Minibinder variants against a Faecalibaculum SseB N-terminal domain protein

The binder covers a patch of beta strands and neighbouring loops, where hydrophobic side chains lie among polar and acidic ones. This surface belongs to the target, an SseB protein N-terminal domain-containing protein from Faecalibaculum. All structures and binding effects here are computed, not measured.

Target sequence: MNQISEMMKDFLKEEELEVFSPLMPAFTSLHQDEEILAVINPVGLENLYLQTCSSGAILSFGNWTQEYGTSQEDLADLKSDVDRILNSEMYVWSVVASNKMMVGLVSHEDIRYLDKTNQMGMDFMSTPQFLESVAKEHGTQDFLFWNPEIARPESRLFLC

Starting minibinder, 63 residues: SYELDIFVNSDDVDEVEDIIIERGGLILGSYVTLFVVAFDSKKDYEDFISYVRENFQVLIFPK

Predicted starting complex, target first:
Amino acid sequence: MNQISEMMKDFLKEEELEVFSPLMPAFTSLHQDEEILAVINPVGLENLYLQTCSSGAILSFGNWTQEYGTSQEDLADLKSDVDRILNSEMYVWSVVASNKMMVGLVSHEDIRYLDKTNQMGMDFMSTPQFLESVAKEHGTQDFLFWNPEIARPESRLFLC
Amino acid sequence: SYELDIFVNSDDVDEVEDIIIERGGLILGSYVTLFVVAFDSKKDYEDFISYVRENFQVLIFPK
């Protein structure tokens, strides 16, 4: 079991965690110590997945993914992102128009910032042109929470 | 709709992707070795699962 899997197994000991022998994942290279960790969602349909190896990890929830290295900062970010997803403090925000999609992991604070500034905030690349095209093309936004019973955040982004 | 998440070996990704499409599956998401898949038909869904389990190393999470 690689170091990241060992750390995350301990971190997730209260969850329904399944650990699988290596499938040959291709996110960086083929490593003999690669593992898949699946956090089974008891309240929703979307599981949380980690693909780990000695050089890093990929976290997946719905259509959002994030890569992490082995630095102390990256591993702390990995734990924080997982914890906040499982507590529904962060969730996946998807914005879809015609042939464009943007996806990101956000908090209520990020959504409030976007509503105030009419910008996507955080790590999203946004321009007034993209947001205007989403509105004109009857674009949609979706929110994916770990707990699907969580009320959707109010967003004024597409109010016309 | 009948949905699943499937992990495959990296060597099998292209072949399994083709099999999903050939068998009438819709790929809702894809990342490296992970596919998020939907079928309209319960029979196609069950046939796909049986086929890939028999012919590939896969991890399948039904929804």
């Amino acid at each position: 079991m690689n170091q990241i899997s060992e750390m995350m197994k301990d971190f997730l000991k209260e969850e329904e965690l399944e650990v699988f022998s290596p499938l040959m994942p291709a996110f960086t290279s083929l490593h003999q110590d690669e593992e898949i960790l699946a956090v089974i969602n008891p309240v929703g349909l979307e599981n949380l997945y980690l693909q780990t190896c000695s050089s890093g990890a990929i976290l997946s929830f719905g259509n959002w993914t994030q890569e992490y290295g082995t630095s102390q900062e990256d591993l702390a970010d990995l734990k924080s992102d997982v914890d906040r997803i499982l507590n529904s403090e962060m969730y996946v925000w998807s914005v879809v128009a015609s042939n464009k999609m943007m996806v990101g992991l956000v908090s209520h604070e990020d959504i409030r910032y976007l509503d105030k500034t009419n910008q996507m905030g955080m790590d999203f690349m946004s321009t007034p042109q993209f947001l205007e095209s989403v509105a004109k093309e009857h674009g949609t936004q979706d929110f994916l929470f770990w707990n699907p019973e969580i009320a959707r955040p109010e967003s004024r982004l597409f109010l016309c | 709709s009948y949905e699943l998440d499937i992990f495959v070996n990296s060597d099998d990704v292209d072949e399994v992707e083709d099999i999903i499409i050939e068998r009438g599956g819709l790929i809702l998401g894809s990342y490296v070795t992970l596919f998020v898949v939907a079928f309209d038909s319960k029979k196609d869904y069950e046939d796909f699962i049986s086929y890939v389990r028999e012919n590939f190393q896969v991890l399948i999470f039904p929804k």

Each candidate edits the parent sequence, meaning the best binder so far. Edits carry forward only where stated.

1. Binder loop residue N9 rests against target M24. How would binding shift with N9S? Prediction: It would probably not shift. Serine gives up M24 and only grazes target A26, suggesting that the asparagine's contact contributes little.

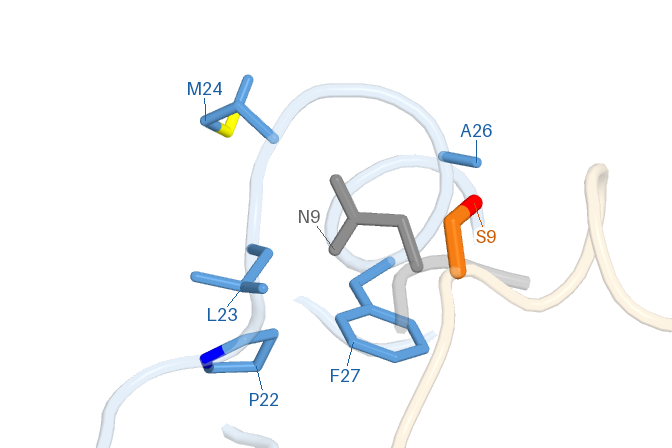
N9S, with the old side chain gray, the new one orange and target residues, including M24 and A26, blue. The close-ups each come from a single predicted structure, whose polar contacts are dashed; the text follows the consensus of the predictions, so the two can differ.

2. Binder N9 meets target M24, while S10, in the first helix, brushes target A26. Is N9S with S10K bad news for binding? Prediction: Neither good nor bad. Serine skims target F27 and S29, and lysine skims target H31 and E34, perhaps too lightly to matter.

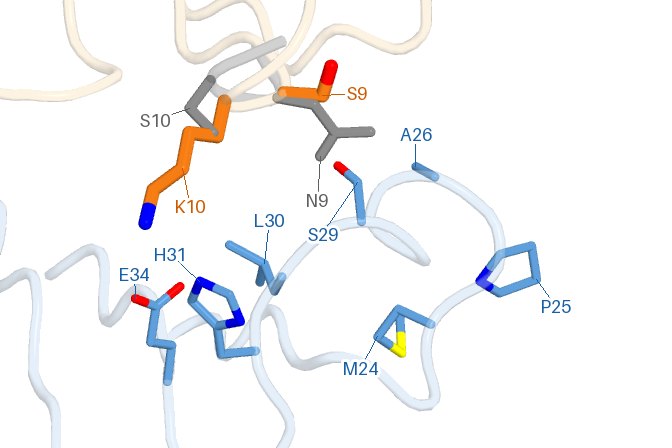
N9S and S10K near target M24, A26, S29, H31 and E34.

3. Does N9F, which puts an aromatic ring at the position touching target M24, tighten or loosen the modelled complex? Prediction: Neither. The ring lies against target P25 instead, apparently exchanging one modest contact for another.

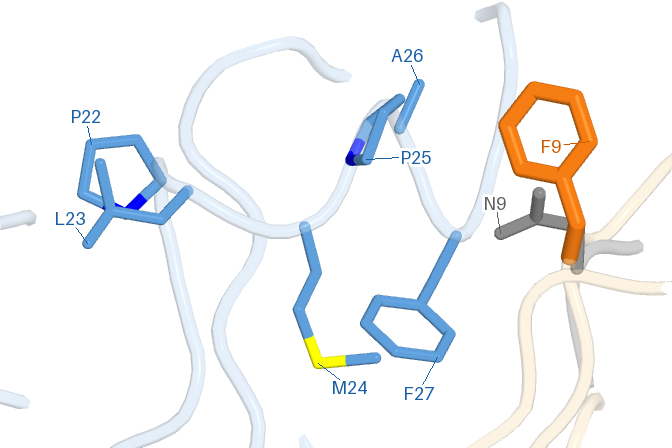
N9F beside target M24 and P25.

4. Binder S10 grazes target A26, and loop residue T33 hydrogen-bonds to target Q51. What is the effect of S10R with T33R? Prediction: Favourable; modelled binding improves, and both edits carry forward. Both arginines form salt bridges with target E34, and R10 also lies against and hydrogen-bonds to target H31. Binder R33 and Y31 make backbone hydrogen bonds to target Q51. Pairing positive charges with the glutamate plausibly helps, though neither edit can be credited alone.

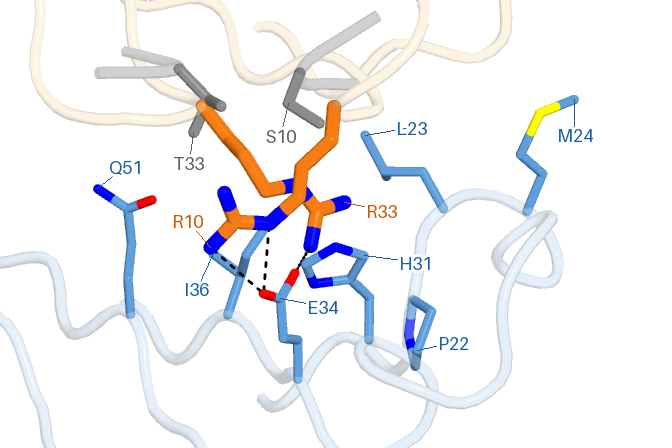
S10R and T33R with target H31, E34 and Q51.

5. Binder V36, in the third strand, has no lasting target contact. Relative to the parent sequence, would V36L raise or lower binding? Prediction: Raise it, most likely, and the edit is kept. Leucine just reaches target G62, and binder Y31 now leans on target N63. The longer hydrophobic side chain may fill this part of the interface better.

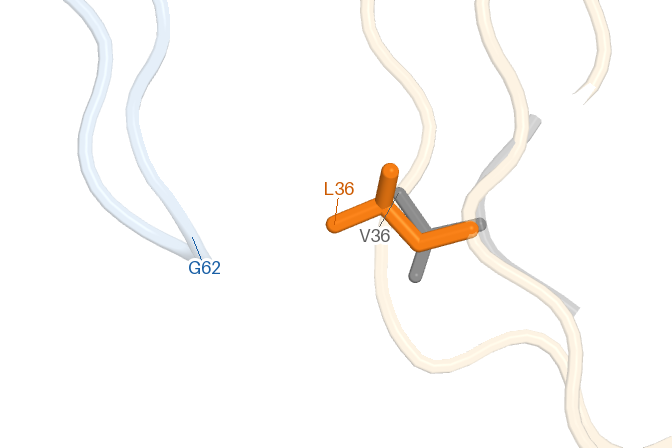
V36L beside target G62.

6. Binder Y31, in the second strand, lies against target N63 and T65, hydrogen-bonds to the target backbone at G62 and N63, and makes a backbone hydrogen bond to target Q51. How would binding shift with Y31S? Prediction: It would probably strengthen, so Y31S joins the parent sequence. Only the Q51 bond remains. The contacts do not explain the gain, though a smaller residue might let the strand settle more easily.

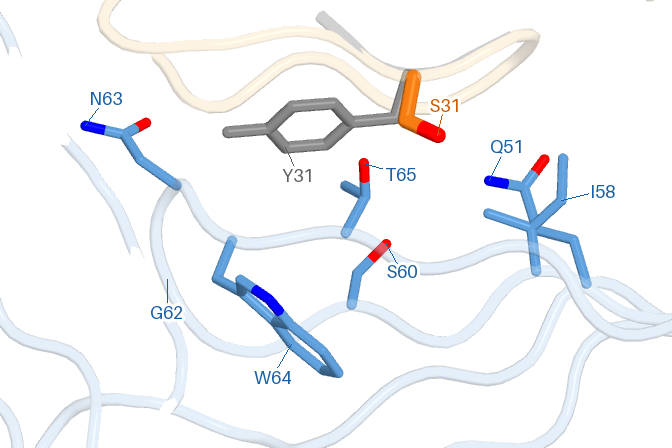
Y31S with target Q51, G62, N63 and T65.

7. Binder F7, in the first strand, nestles against target I36, Y49 and Q51. Is F7K bad news for binding? Prediction: Yes, very bad news. No reliable bound arrangement emerges, probably because a charged lysine is a poor substitute for a ring on this largely hydrophobic patch.

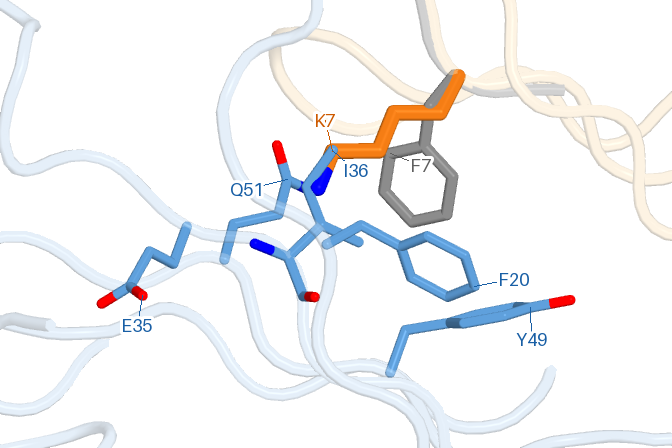
F7K laid onto the parent's pose, near target I36, Y49 and Q51.

8. Binder loop residue V8 makes no persistent contact with the target. Does V8K tighten or loosen the modelled complex? Prediction: It loosens it greatly. Lysine finds no partner either, and the binder shifts. Its S30 gains a backbone hydrogen bond to target N63, but both salt bridges to target E34 disappear, as does the bond from binder S31 to target Q51. Valine may support the binder's own fold.

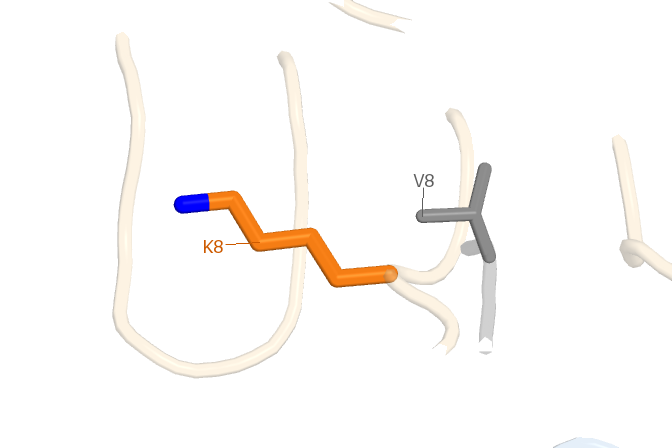
V8K, with the old binder laid onto the new pose and no target residue close enough to draw.

9. Binder D11, in the first helix, has no regular partner on the target. What effect does D11S have? Prediction: Neutral; computed binding is essentially unaltered. Serine also stays unengaged, so this negative charge seems dispensable.

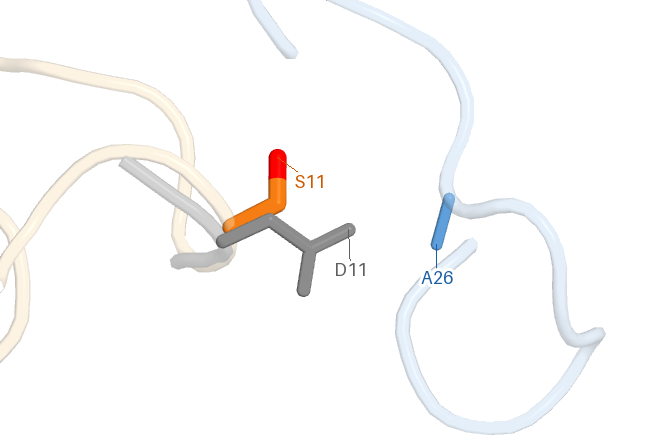
D11S near target A26.

10. Would F7L, replacing the binder ring that meets target I36, Y49 and Q51, raise or lower binding? Prediction: Lower it sharply, most likely. Leucine keeps I36 and Y49 but misses Q51. Hydrophobicity alone appears insufficient without the ring's reach and flat face.

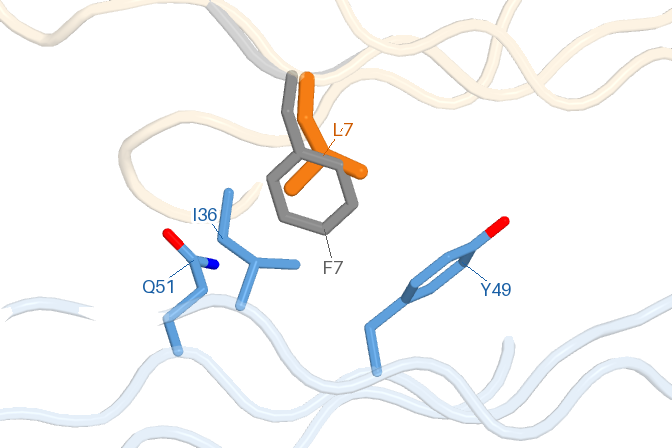
F7L with target I36, Y49 and Q51.

11. Binder L28, in the second strand, brushes target N63. How would binding shift with L28R? Prediction: Probably very little. Arginine forms a salt bridge with target E46, and binder K63 gains a hydrogen bond to the backbone of target L45. The cost of drawing these charged groups out of water may cancel the benefit.

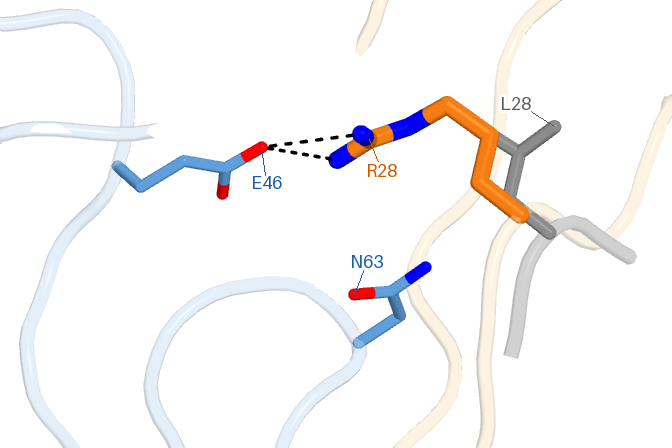
L28R with target E46 and N63.

12. Binder F7 contacts target I36, Y49 and Q51, while binder L28 grazes target N63. Is F7L with L28P bad news for binding? Prediction: Yes, weaker binding is expected. Proline still skims N63, and leucine again holds only I36 and Y49. Given its effect alone, F7L is the likely cause.

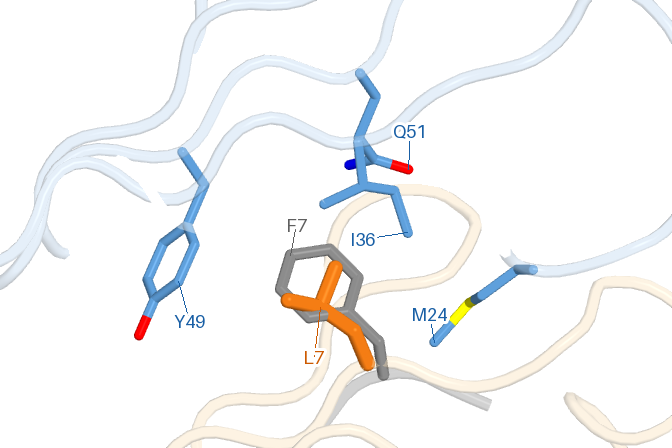
F7L from the paired edits, near target I36, Y49 and Q51.

13. Binder loop residue V58 lightly touches target L23. Does V58K tighten or loosen the modelled complex? Prediction: It loosens it severely, and the binder cannot be placed with confidence. Losing so faint a contact hardly explains this; the charge may disturb packing within the binder.

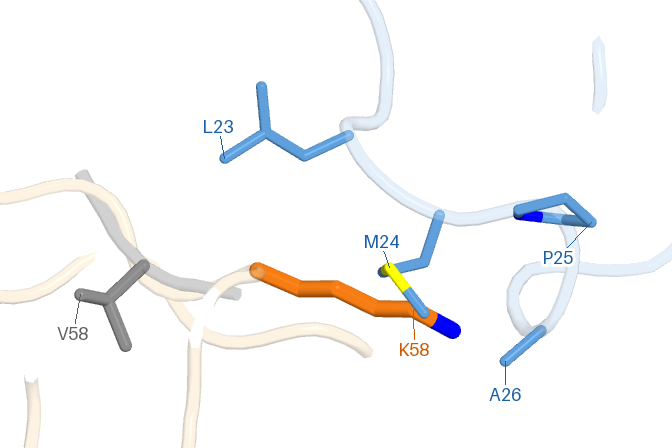
V58K laid onto the parent's pose, near target L23 and M24.

14. F7I puts a branched side chain where the binder's ring meets target I36, Y49 and Q51. What is its effect? Prediction: Unfavourable; modelled binding suffers. Like leucine, isoleucine reaches I36 and Y49 but not Q51, again suggesting that this site needs the larger ring.

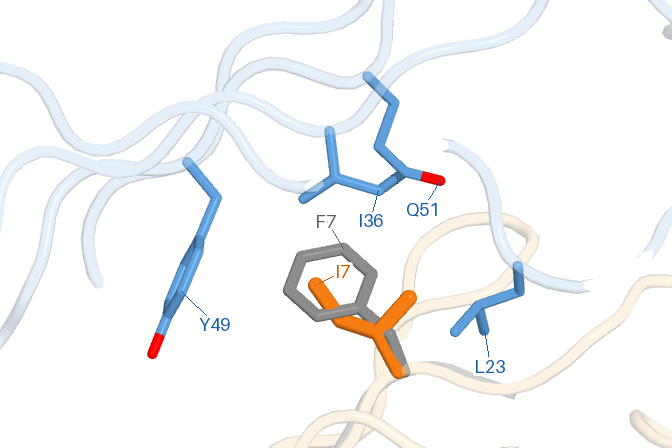
F7I with target I36, Y49 and Q51.

15. Binder S31 makes a backbone hydrogen bond to target Q51, and loop residue Q57 rests on target L23 and M24. Would S31Y with Q57L raise or lower binding? Prediction: Lower it, most likely. Tyrosine keeps the Q51 bond and regains target G62, N63 and T65, while leucine retains only L23. Undoing Y31S could account for the decline, leaving the role of Q57L uncertain.

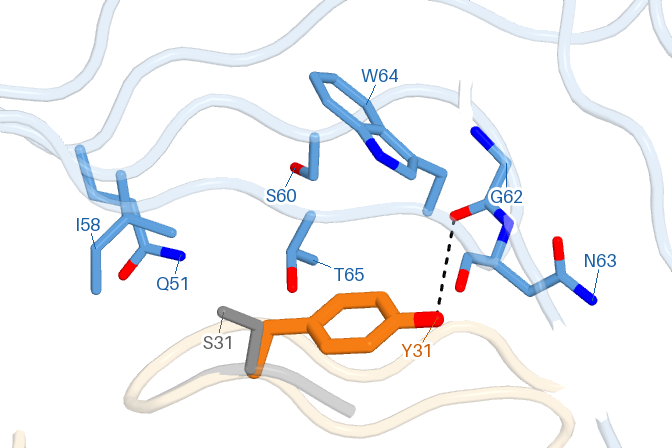
S31Y with target Q51, G62, N63 and T65.

16. Binder L34, in the third strand, sits against target Y49. How would binding shift with L34I? Prediction: It would likely weaken a great deal. Isoleucine touches target Y49 and Q51, while binder F7 loses its hold on Q51. Branching nearer the backbone may crowd that ring out of place.

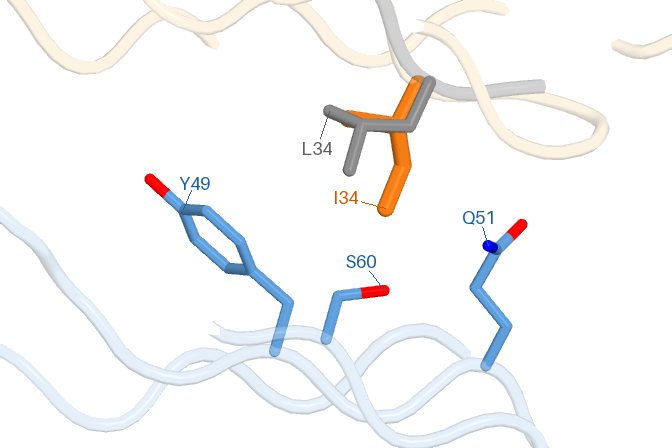
L34I with target Y49, Q51 and S60.

17. Binder S50, in the second helix, has no sustained target contact. Is S50E bad news for binding? Prediction: Neither good nor bad. Glutamate makes no lasting contact either, presumably lying too far from the interface to matter.

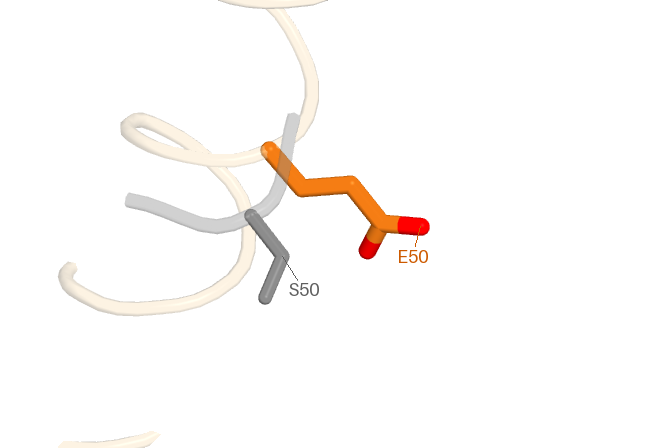
S50E, with no target residue close enough to draw.

The best design overall is candidate 6, which carries S10R, Y31S, T33R and V36L. It is predicted to bind far better than the starting sequence, with a confidently modelled interface.

Final sequence: SYELDIFVNRDDVDEVEDIIIERGGLILGSSVRLFLVAFDSKKDYEDFISYVRENFQVLIFPK

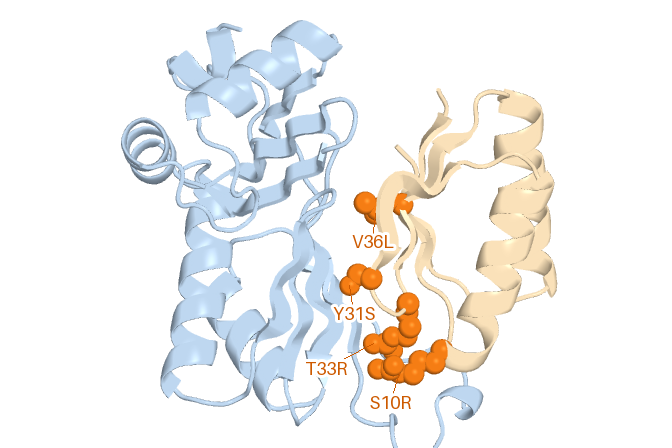
The final complex, with the target pale blue, the binder pale orange and side chains that differ from the start as orange spheres.

For this target, the predictions favour a hydrophobic centre presented on the binder's strands: aromatic F7 against target I36, Y49 and Q51, with leucine at binder position 34 against target Y49. Binder L59 and F61 extend this surface over target F20 and its neighbours, while binder D5 hydrogen-bonds to target Y49 and binder K63 pairs with target E46, although no candidate tests these positions.

Around that centre, the predictions favour arginines together at binder positions 10 and 33 facing target E34, a small serine at 31, and leucine at 36 reaching target G62. The edits tried singly at binder positions 9, 11, 28 and 50 make little computed difference. The changes to avoid are lysine at 7, 8 or 58, leucine or isoleucine at 7, isoleucine at 34 and a return to tyrosine at 31. Extra contacts do not always improve predicted binding, and valines with little or no target contact can still be worth keeping.